# Side-chain swaps in a minibinder against a Haloferax DUF4397 protein

The target is a DUF4397 domain-containing protein from Haloferax. Its binding site combines largely hydrophobic strands with loops containing glycine, proline and several aspartates.

Target sequence: MLKSLGATGLLLAGGVTTAAARPGGVAAGDARFRVGHFSPDAPPVDVYVNGDPFPGLQGVPFGVLSDYFTVPAGTYQVEVTPAGDPSTVVIDASVTLRRNRDYTVAATDVLDDITPVVLTDTNRPAPYGKARVRVAHFSPDAPEVDIVVKDGPTLFSGLAFGDVSHYETVPAGTYDLQVVLSSDESVVLDLPGTTLEGGRTYSVFAIGFALGGSPGFSVLPVVDAVSPARERPSNGNPSNGNVCRVR

Starting 64-residue minibinder: MKIKFNAPYGKTSVLLNGVPQDRYIRLTEMVEKIDEDGNIYYVFRYEDVETGEPLEWEWYPRRR

Predicted structure:
């Protein structure tokens, strides 16, 4: 019954409240983050937070996006090493997580240029009947791409390596999508039958090597979290009260 | 100092042969190996903790 150090939260959950020595206006509360290993020639990595191994982020291989972890809002020192090699720090970054915000922390680019990217993930519900979608181009050798509906409109255009689109709202539905080169519209990847569910927010990561390297070019679509307790804006309709007064 | 690879696990989105899947994986072992040409490489072994399926990742430090 050996736990690894589950507890970056050990100090965080154990009541280190010196940051909560509460100068007025300092946001207390929780943030959420997830980690993506999108550095295609890097080994699996270990993640350290404030000098401690972070539970659930040991040996994270390329092409993996973790689930969200809940931590107190605050500023964290994040170190990333090759798995099993804590003396080789390939990423050392300060990351500030604000309360009630969700983040994706990604290791990107080739190992020799490995770069942390911190994305803020929207956690508002998508509009009724619509999906919200963002695209991140993290394929280091891929040229500029567009995301198009086959025989239809362009949804995202002009994404170069390192670009992260704004969130766009599209009607919910099933689409035949394509990744095409911006330069000549040649198809890099077909994504037929892609269903975007209403009320969902998606982040879509283009990763891997596009020009014949290994691992090859792939698209990783994921659902972004929705903030707890957010179901609808206030609209002044009290008669639909959610009554729990029955058996 | 050697890191134990029995850390708690979390749900992940994983590309397996270019196909995204939701898995709970845990790193269990890292093994140094030598191929037929004498190149050192590493095999990282994982377990899908819901199904027991073994998974592997190979890494060559001197990729071309």
């Amino acid at each position: 019954m050996l736990k690894s150090l589950g507890a970056t939260g050990l100090l965080l959950a154990g009541g280190v409240t010196t940051a909560a020595a509460r100068p007025g206006g300092v946001a207390a509360g929780d943030a959420r983050f997830r980690v993506g290993h999108f550095s295609p020639d890097a080994p699996p990595v270990d993640v350290y937070v404030n000098g401690d191994p972070f539970p659930g982020l040991q040996g994270v291989p390329f092409g993996v996006l973790s689930d969200y972890f809940t931590v107190p809002a605050g500023t964290y020192q994040v170190e990333v090493t090759p798995a099993g090699d804590p003396s080789t720090v390939v990423i050392d970054a300060s990351v500030t997580l604000r309360r009630n915000r969700d983040y994706t922390v990604a290791a990107t680019d080739v190992l020799d240029d490995i770069t942390p990217v911190v994305l803020t993930d929207t956690n508002r519900p998508a509009p009724y009947g619509k999906a919200r979608v963002r695209v991140a181009h993290f394929s280091p050798d891929a040229p500029e791409v567009d995301i198009v509906v086959k025989d239809g409109p362009t949804l995202f255009s002009g994404l170069a390596f390192g670009d992260v689109s704004h969130y766009e709202t599209v009607p919910a539905g099933t689409y035949d999508l394509q990744v095409v080169l911006s330069s000549d519209e040649s198809v890099v990847l077909d994504l037929p039958g892609t269903t975007l569910e209403g009320g969902r927010t998606y982040s879509v990561f283009a990763i891997g090597f596009a020009l014949g390297g290994s691992p090859g070019f792939s698209v990783l679509p994921v659902v972004d979290a929705v903030s707890p307790a957010r179901e609808r804006p206030s609209n002044g309709n009290p008669s639909n009260g959610n009554v729990c007064r029955v058996r | 100092m050697k890191i134990k690879f029995n850390a708690p696990y979390g749900k992940t989105s994983v590309l397996l042969n270019g196909v995204p899947q939701d898995r709970y994986i845990r790193l269990t072992e890292m093994v140094e190996k030598i191929d037929e040409d004498g190149n050192i490489y590493y095999v990282f072994r994982y377990e899908d903790v819901e199904t027991g399926e073994p998974l592997e990742w190979e890494w060559y430090p001197r990729r071309r």

All structures and effects on binding here are computed rather than measured, and may be mistaken. Each variant makes one swap in the binder and is compared with the working design, the best up to that point.

## Valine in place of Arg63

This swap removes a positive charge from the binder's C-terminal loop. The starting design has no reliable placement on the target, so Arg63's partners are unknown. Predicted binding is essentially unchanged, and the placement remains uncertain.

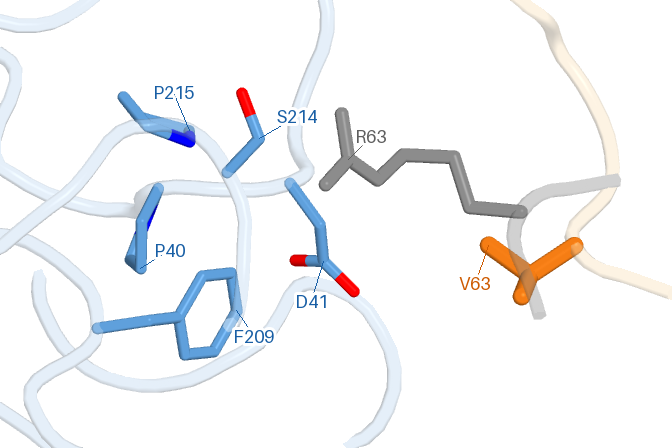
Valine (orange) in place of binder Arg63 (gray), with target residues including Pro40, Asp41 and Phe209 in blue. Dashes in these pictures mark polar contacts in a single prediction; only those that persist from model to model count as bonds in the text.

## Lysine in place of Arg63

Lysine keeps the charge of Arg63, whose contacts are still undefined. The swap is computed to be neutral. Neither keeping nor removing this charge settles the binder onto the target.

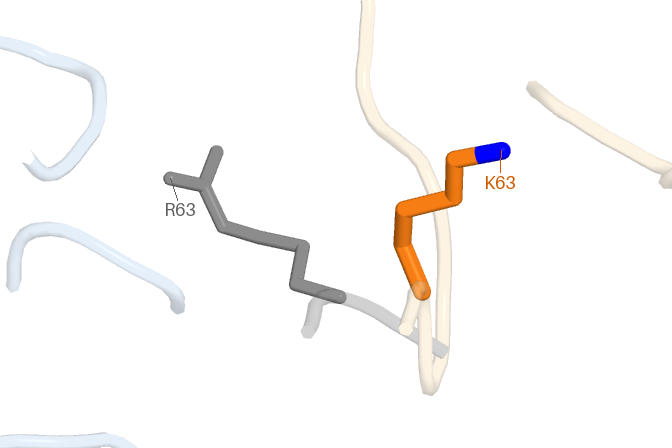
Lysine in place of binder Arg63, with the old binder overlaid on the new pose.

## Arginine in place of Tyr46

In the binder's fourth strand, a flexible, charged side chain replaces an aromatic ring with no assignable partners. This variant is predicted to bind worse and is set aside. Neither version docks reliably, so contacts cannot explain the loss.

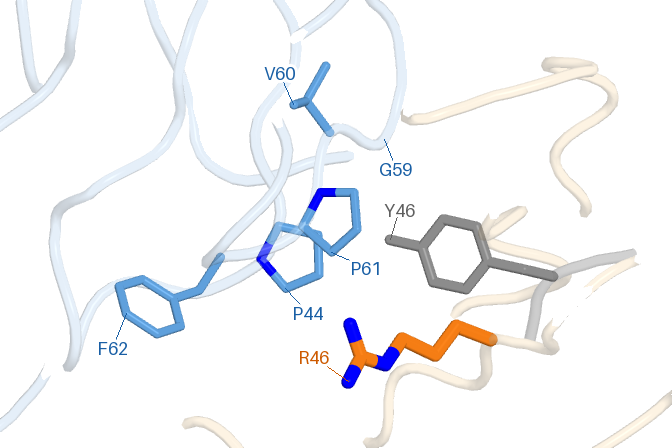
Arginine in place of binder Tyr46, shown with target Pro44, Gly59 and Pro61.

## Aspartate in place of Pro8

Pro8, a binder loop residue without established contacts, gives way to an acidic side chain. No appreciable gain or loss is predicted. Aspartate only grazes target Gly56, probably too lightly to matter.

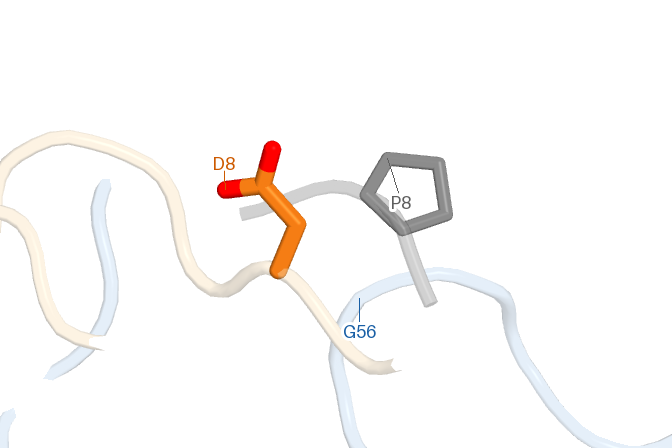
Aspartate in place of binder Pro8 near target Gly56, with the old binder overlaid on the new pose.

## Serine in place of Ala7

Serine adds a hydroxyl to the same loop, where Ala7's partners are likewise unknown. The swap is predicted to be harmless but brings no benefit. The new residue merely brushes target Gln58.

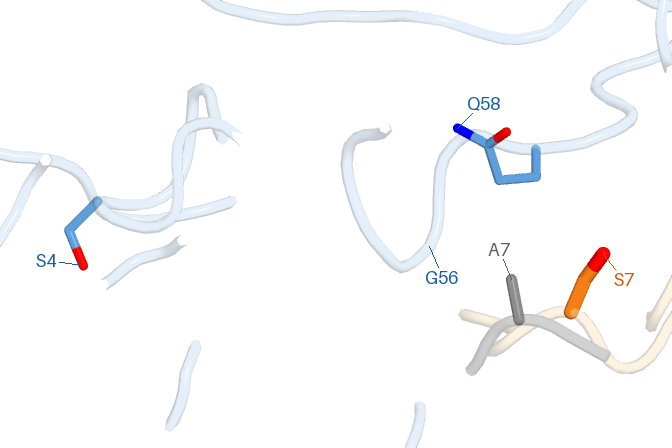
Serine in place of binder Ala7, with target Ser4, Gly56 and Gln58.

## Serine in place of Pro8

A small polar residue replaces the rigid Pro8, which has no defined position against the target. Computed binding stays about level, and how the binder docks remains unresolved.

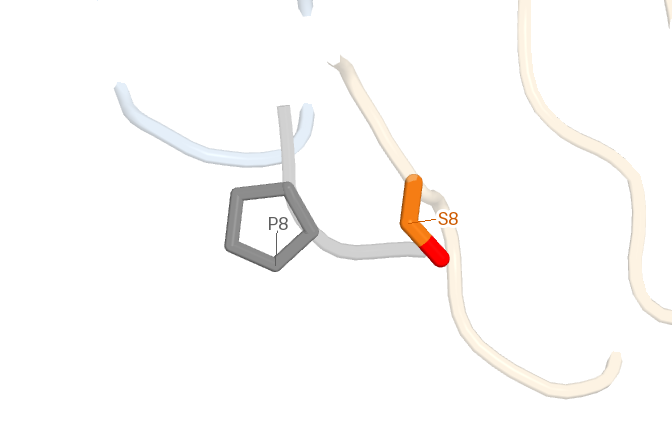
Serine in place of binder Pro8, with the old binder superimposed on the new pose.

## Valine in place of Pro8

Valine puts a branched hydrophobic group where Pro8 has no known partner. The variant is predicted to bind about as well as the start, which remains the working design. Like aspartate, valine just skims target Gly56, suggesting that side-chain chemistry here matters little in this background.

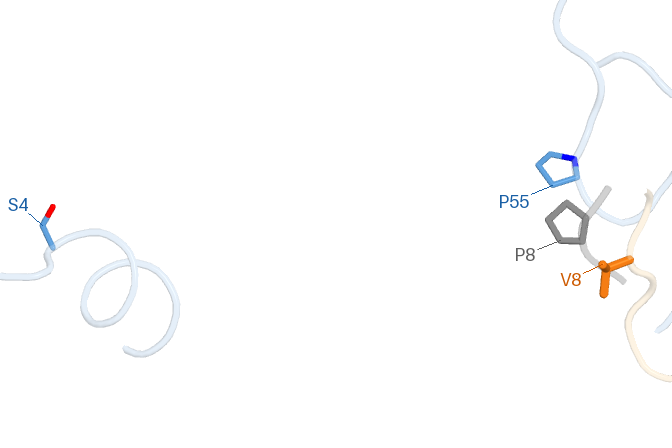
Valine in place of binder Pro8, with target Ser4 and Pro55.

## Leucine in place of Val14

Leucine lengthens a hydrophobic side chain in the binder's second strand, where Val14's contacts cannot be assigned. The result is a large predicted gain, and this variant becomes the working design.

Leu14 rests against Val64 in a target strand. Leucine branches one carbon farther from the backbone than valine does, and that reach plausibly lets the two nonpolar surfaces meet and helps seat the binder.

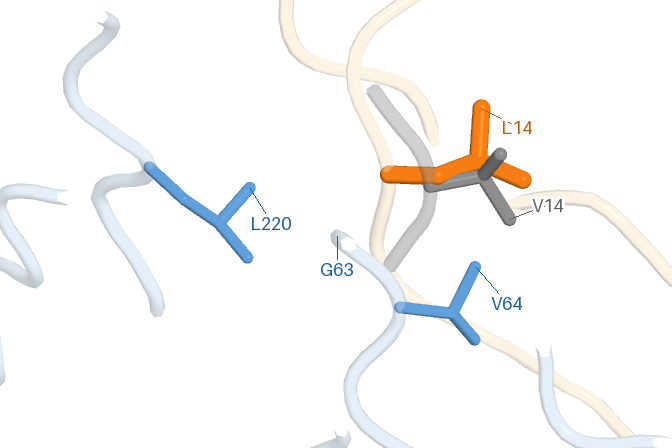
Leucine in place of binder Val14, with target Gly63, Val64 and Leu220.

## Proline in place of Tyr9

Proline replaces a binder loop tyrosine that makes only glancing contact with target Gly56. The swap is computed to be favorable and is carried forward with Leu14.

Pro9 touches the same glycine just as lightly, so contacts do not explain the gain. Proline restricts backbone rotation and may steady the loop leading into the second strand.

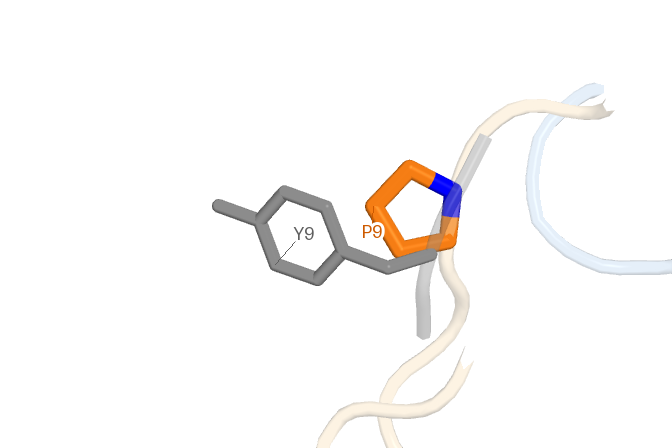
Proline in place of binder Tyr9.

## Glycine in place of Lys11

Glycine removes the side chain of Lys11, a second-strand residue whose backbone hydrogen-bonds to the backbone of target Asp67. This is predicted to impair binding severely, so lysine stays.

Gly11 holds no lasting contact, and the binder shifts. Binder Ser13 loses its backbone hydrogen bond to target Leu65, while binder Thr12 and Leu15 lose their packing against target Val64 and Leu220, respectively. A new contact between binder Pro20 and target Val223 does not compensate. Glycine can form backbone hydrogen bonds, but its flexibility probably destabilizes the strand that presents them.

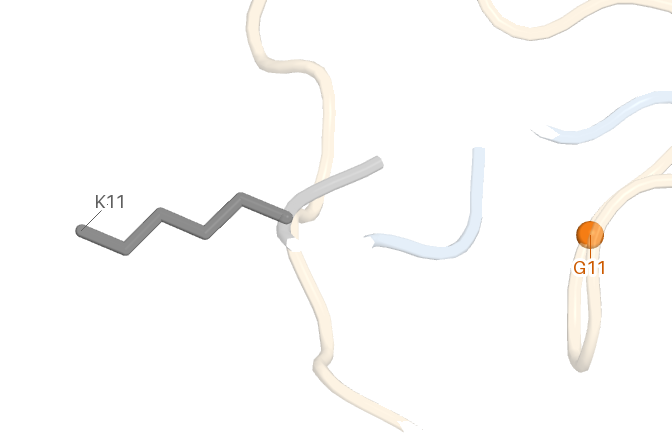
Glycine in place of binder Lys11, with the old binder overlaid on the new pose.

## Leucine in place of Tyr46

In the working design, Tyr46 lies against target Gly59 and Pro61 and hydrogen-bonds to the Gly59 backbone. Leucine is hydrophobic but has neither ring nor hydroxyl. The predicted loss is large, and the swap is dropped.

The binder no longer has a dependable placement. A flat ring with a polar tip likely suits this target loop, covering the proline while reaching exposed backbone. That reading also fits the earlier loss with arginine.

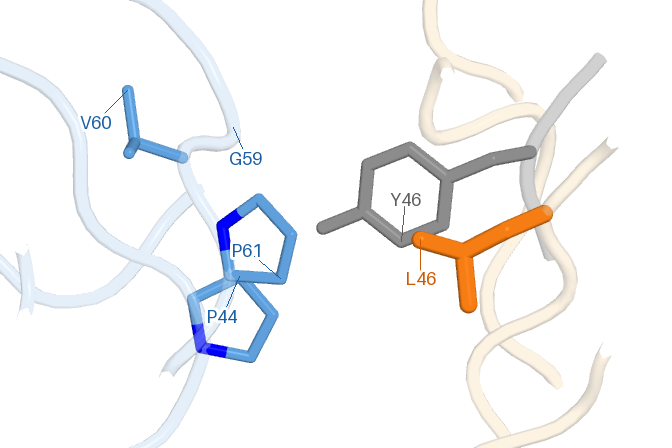
Leucine in place of binder Tyr46, with target Pro44, Gly59, Val60 and Pro61.

## Tyrosine in place of Asp22

Tyrosine replaces a third-strand aspartate that scarcely reaches target Arg247. The computed effect is negligible, and Asp22 is retained. Tyr22 both hydrogen-bonds to and leans on target Asp67, so added contacts do not necessarily improve predicted binding.

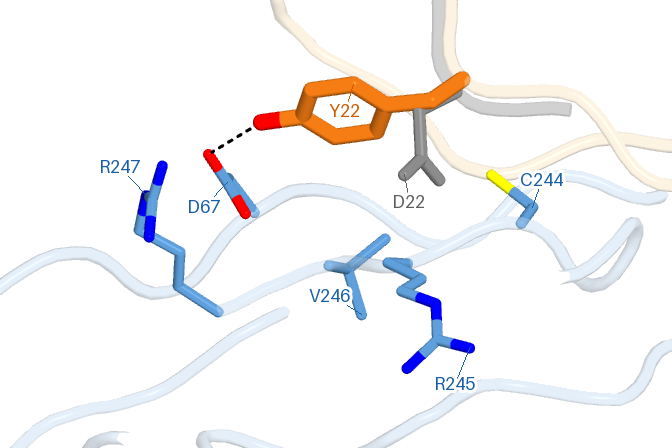
Tyrosine in place of binder Asp22, with target Asp67 and Cys244 through Arg247.

## Serine in place of Val19

Serine makes a third-strand position polar where Val19 has no persistent target contact. Binding is predicted to be much the same, and the working design stands. The binder shifts, but serine also finds no steady partner, which may explain the tolerance.

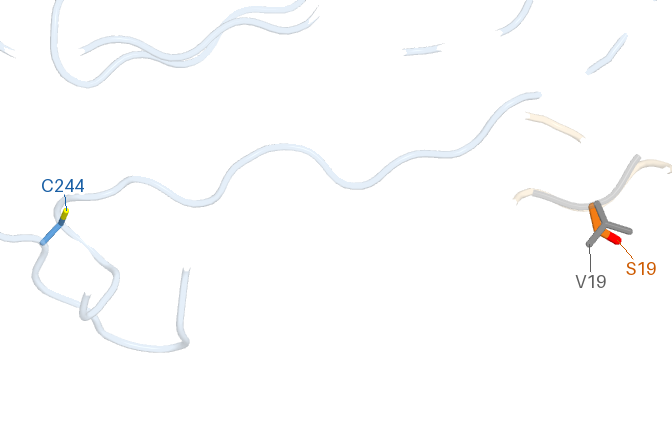
Serine in place of binder Val19, with target Cys244.

## Phenylalanine in place of Thr12

A large aromatic side chain replaces Thr12, which sits in the second strand against target Val64. The variant is predicted to bind better and becomes the working design.

Phe12 keeps that contact and also reaches target Val60, Leu65 and Ser66. The binder's position adjusts, and its Lys11 now packs against target Asp67. The ring probably buries more of this mostly nonpolar patch than the small, polar threonine can.

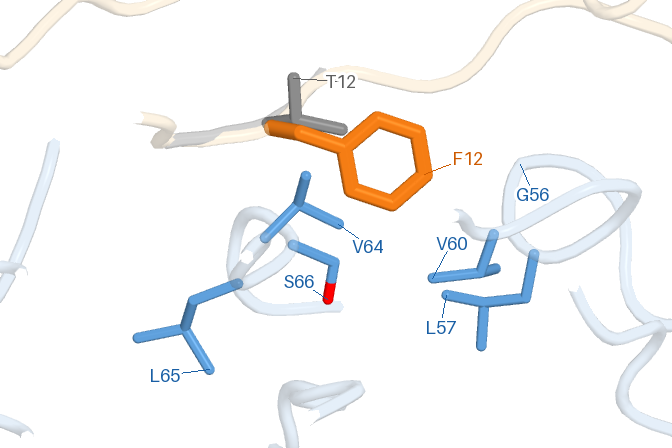
Phenylalanine in place of binder Thr12, with target residues including Val60, Val64, Leu65 and Ser66.

## Histidine in place of Lys11

Histidine replaces the lysine that both packs against target Asp67 and pairs with its backbone. The swap is predicted to be harmless, without a gain, and is not kept.

His11 preserves both interactions despite some movement of the binder. Alongside the glycine result, this suggests that supporting the strand's backbone matters more here than a full positive charge.

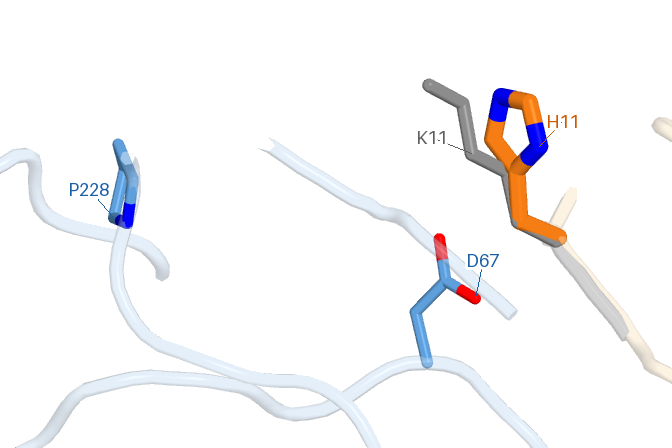
Histidine in place of binder Lys11, with target Asp67 and Pro228.

## Lysine in place of Arg62

Lysine shortens the charged side chain of Arg62, which forms a salt bridge from the binder's C-terminal loop to target Asp112. Predicted binding hardly moves, and arginine stays. Lys62 has no sustained target contact, so the bridge appears to contribute little, perhaps because water competes for both charges.

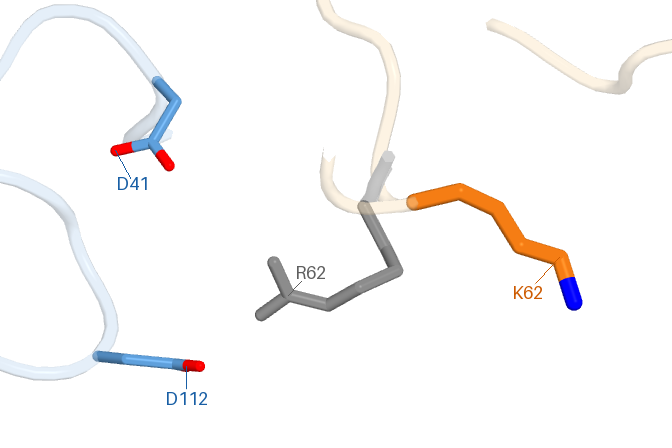
Lysine in place of binder Arg62, with target Asp41 and Asp112.

## The design with Pro9, Phe12 and Leu14

The best design of the series has proline in place of Tyr9, phenylalanine in place of Thr12 and leucine in place of Val14. It is predicted to bind far better than the start, with a confidently modelled interface.

Final sequence: MKIKFNAPPGKFSLLLNGVPQDRYIRLTEMVEKIDEDGNIYYVFRYEDVETGEPLEWEWYPRRR

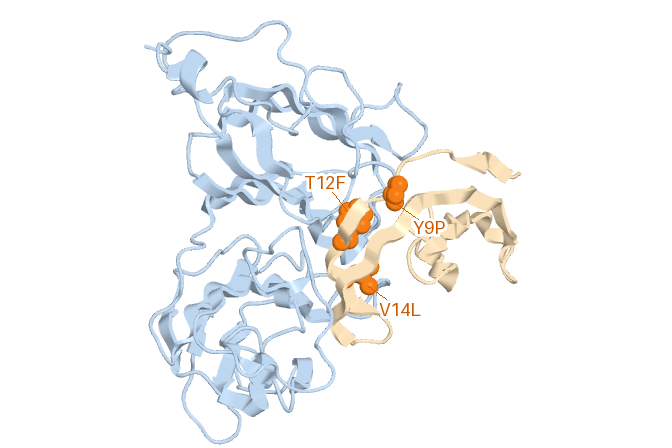
The final complex, with the target pale blue, the binder pale orange and the side chains of binder Pro9, Phe12 and Leu14 as orange spheres.

## What this target wants from a binder

The predictions favor a binder strand that pairs with the target backbone and covers the adjoining hydrophobic surface. Binder positions 11 and 13 supply backbone hydrogen bonds to target Asp67 and Leu65, with either lysine or histidine serving at 11. An aromatic ring at 12 and leucine at 14 cover the patch around target Val64. Proline is favored over tyrosine at binder position 9, possibly for loop rigidity.

Binder Tyr46 appears to be another anchor, offering a ring and a hydrogen bond to the target loop at Gly59 and Pro61. Binder Phe44, Trp57 and Trp59 also lie against target prolines, and binder Leu15 meets target Leu220, though no variant tests these residues individually.

The predictions argue against glycine at binder position 11 and against leucine or arginine at 46. They are indifferent to the swaps tried at 19, 22 and 62, and to those at 7, 8 and 63, although the latter are tested only in the poorly placed starting design. Overall, they favor preserving the backbone pairing and Tyr46, with large nonpolar side chains at 12 and 14.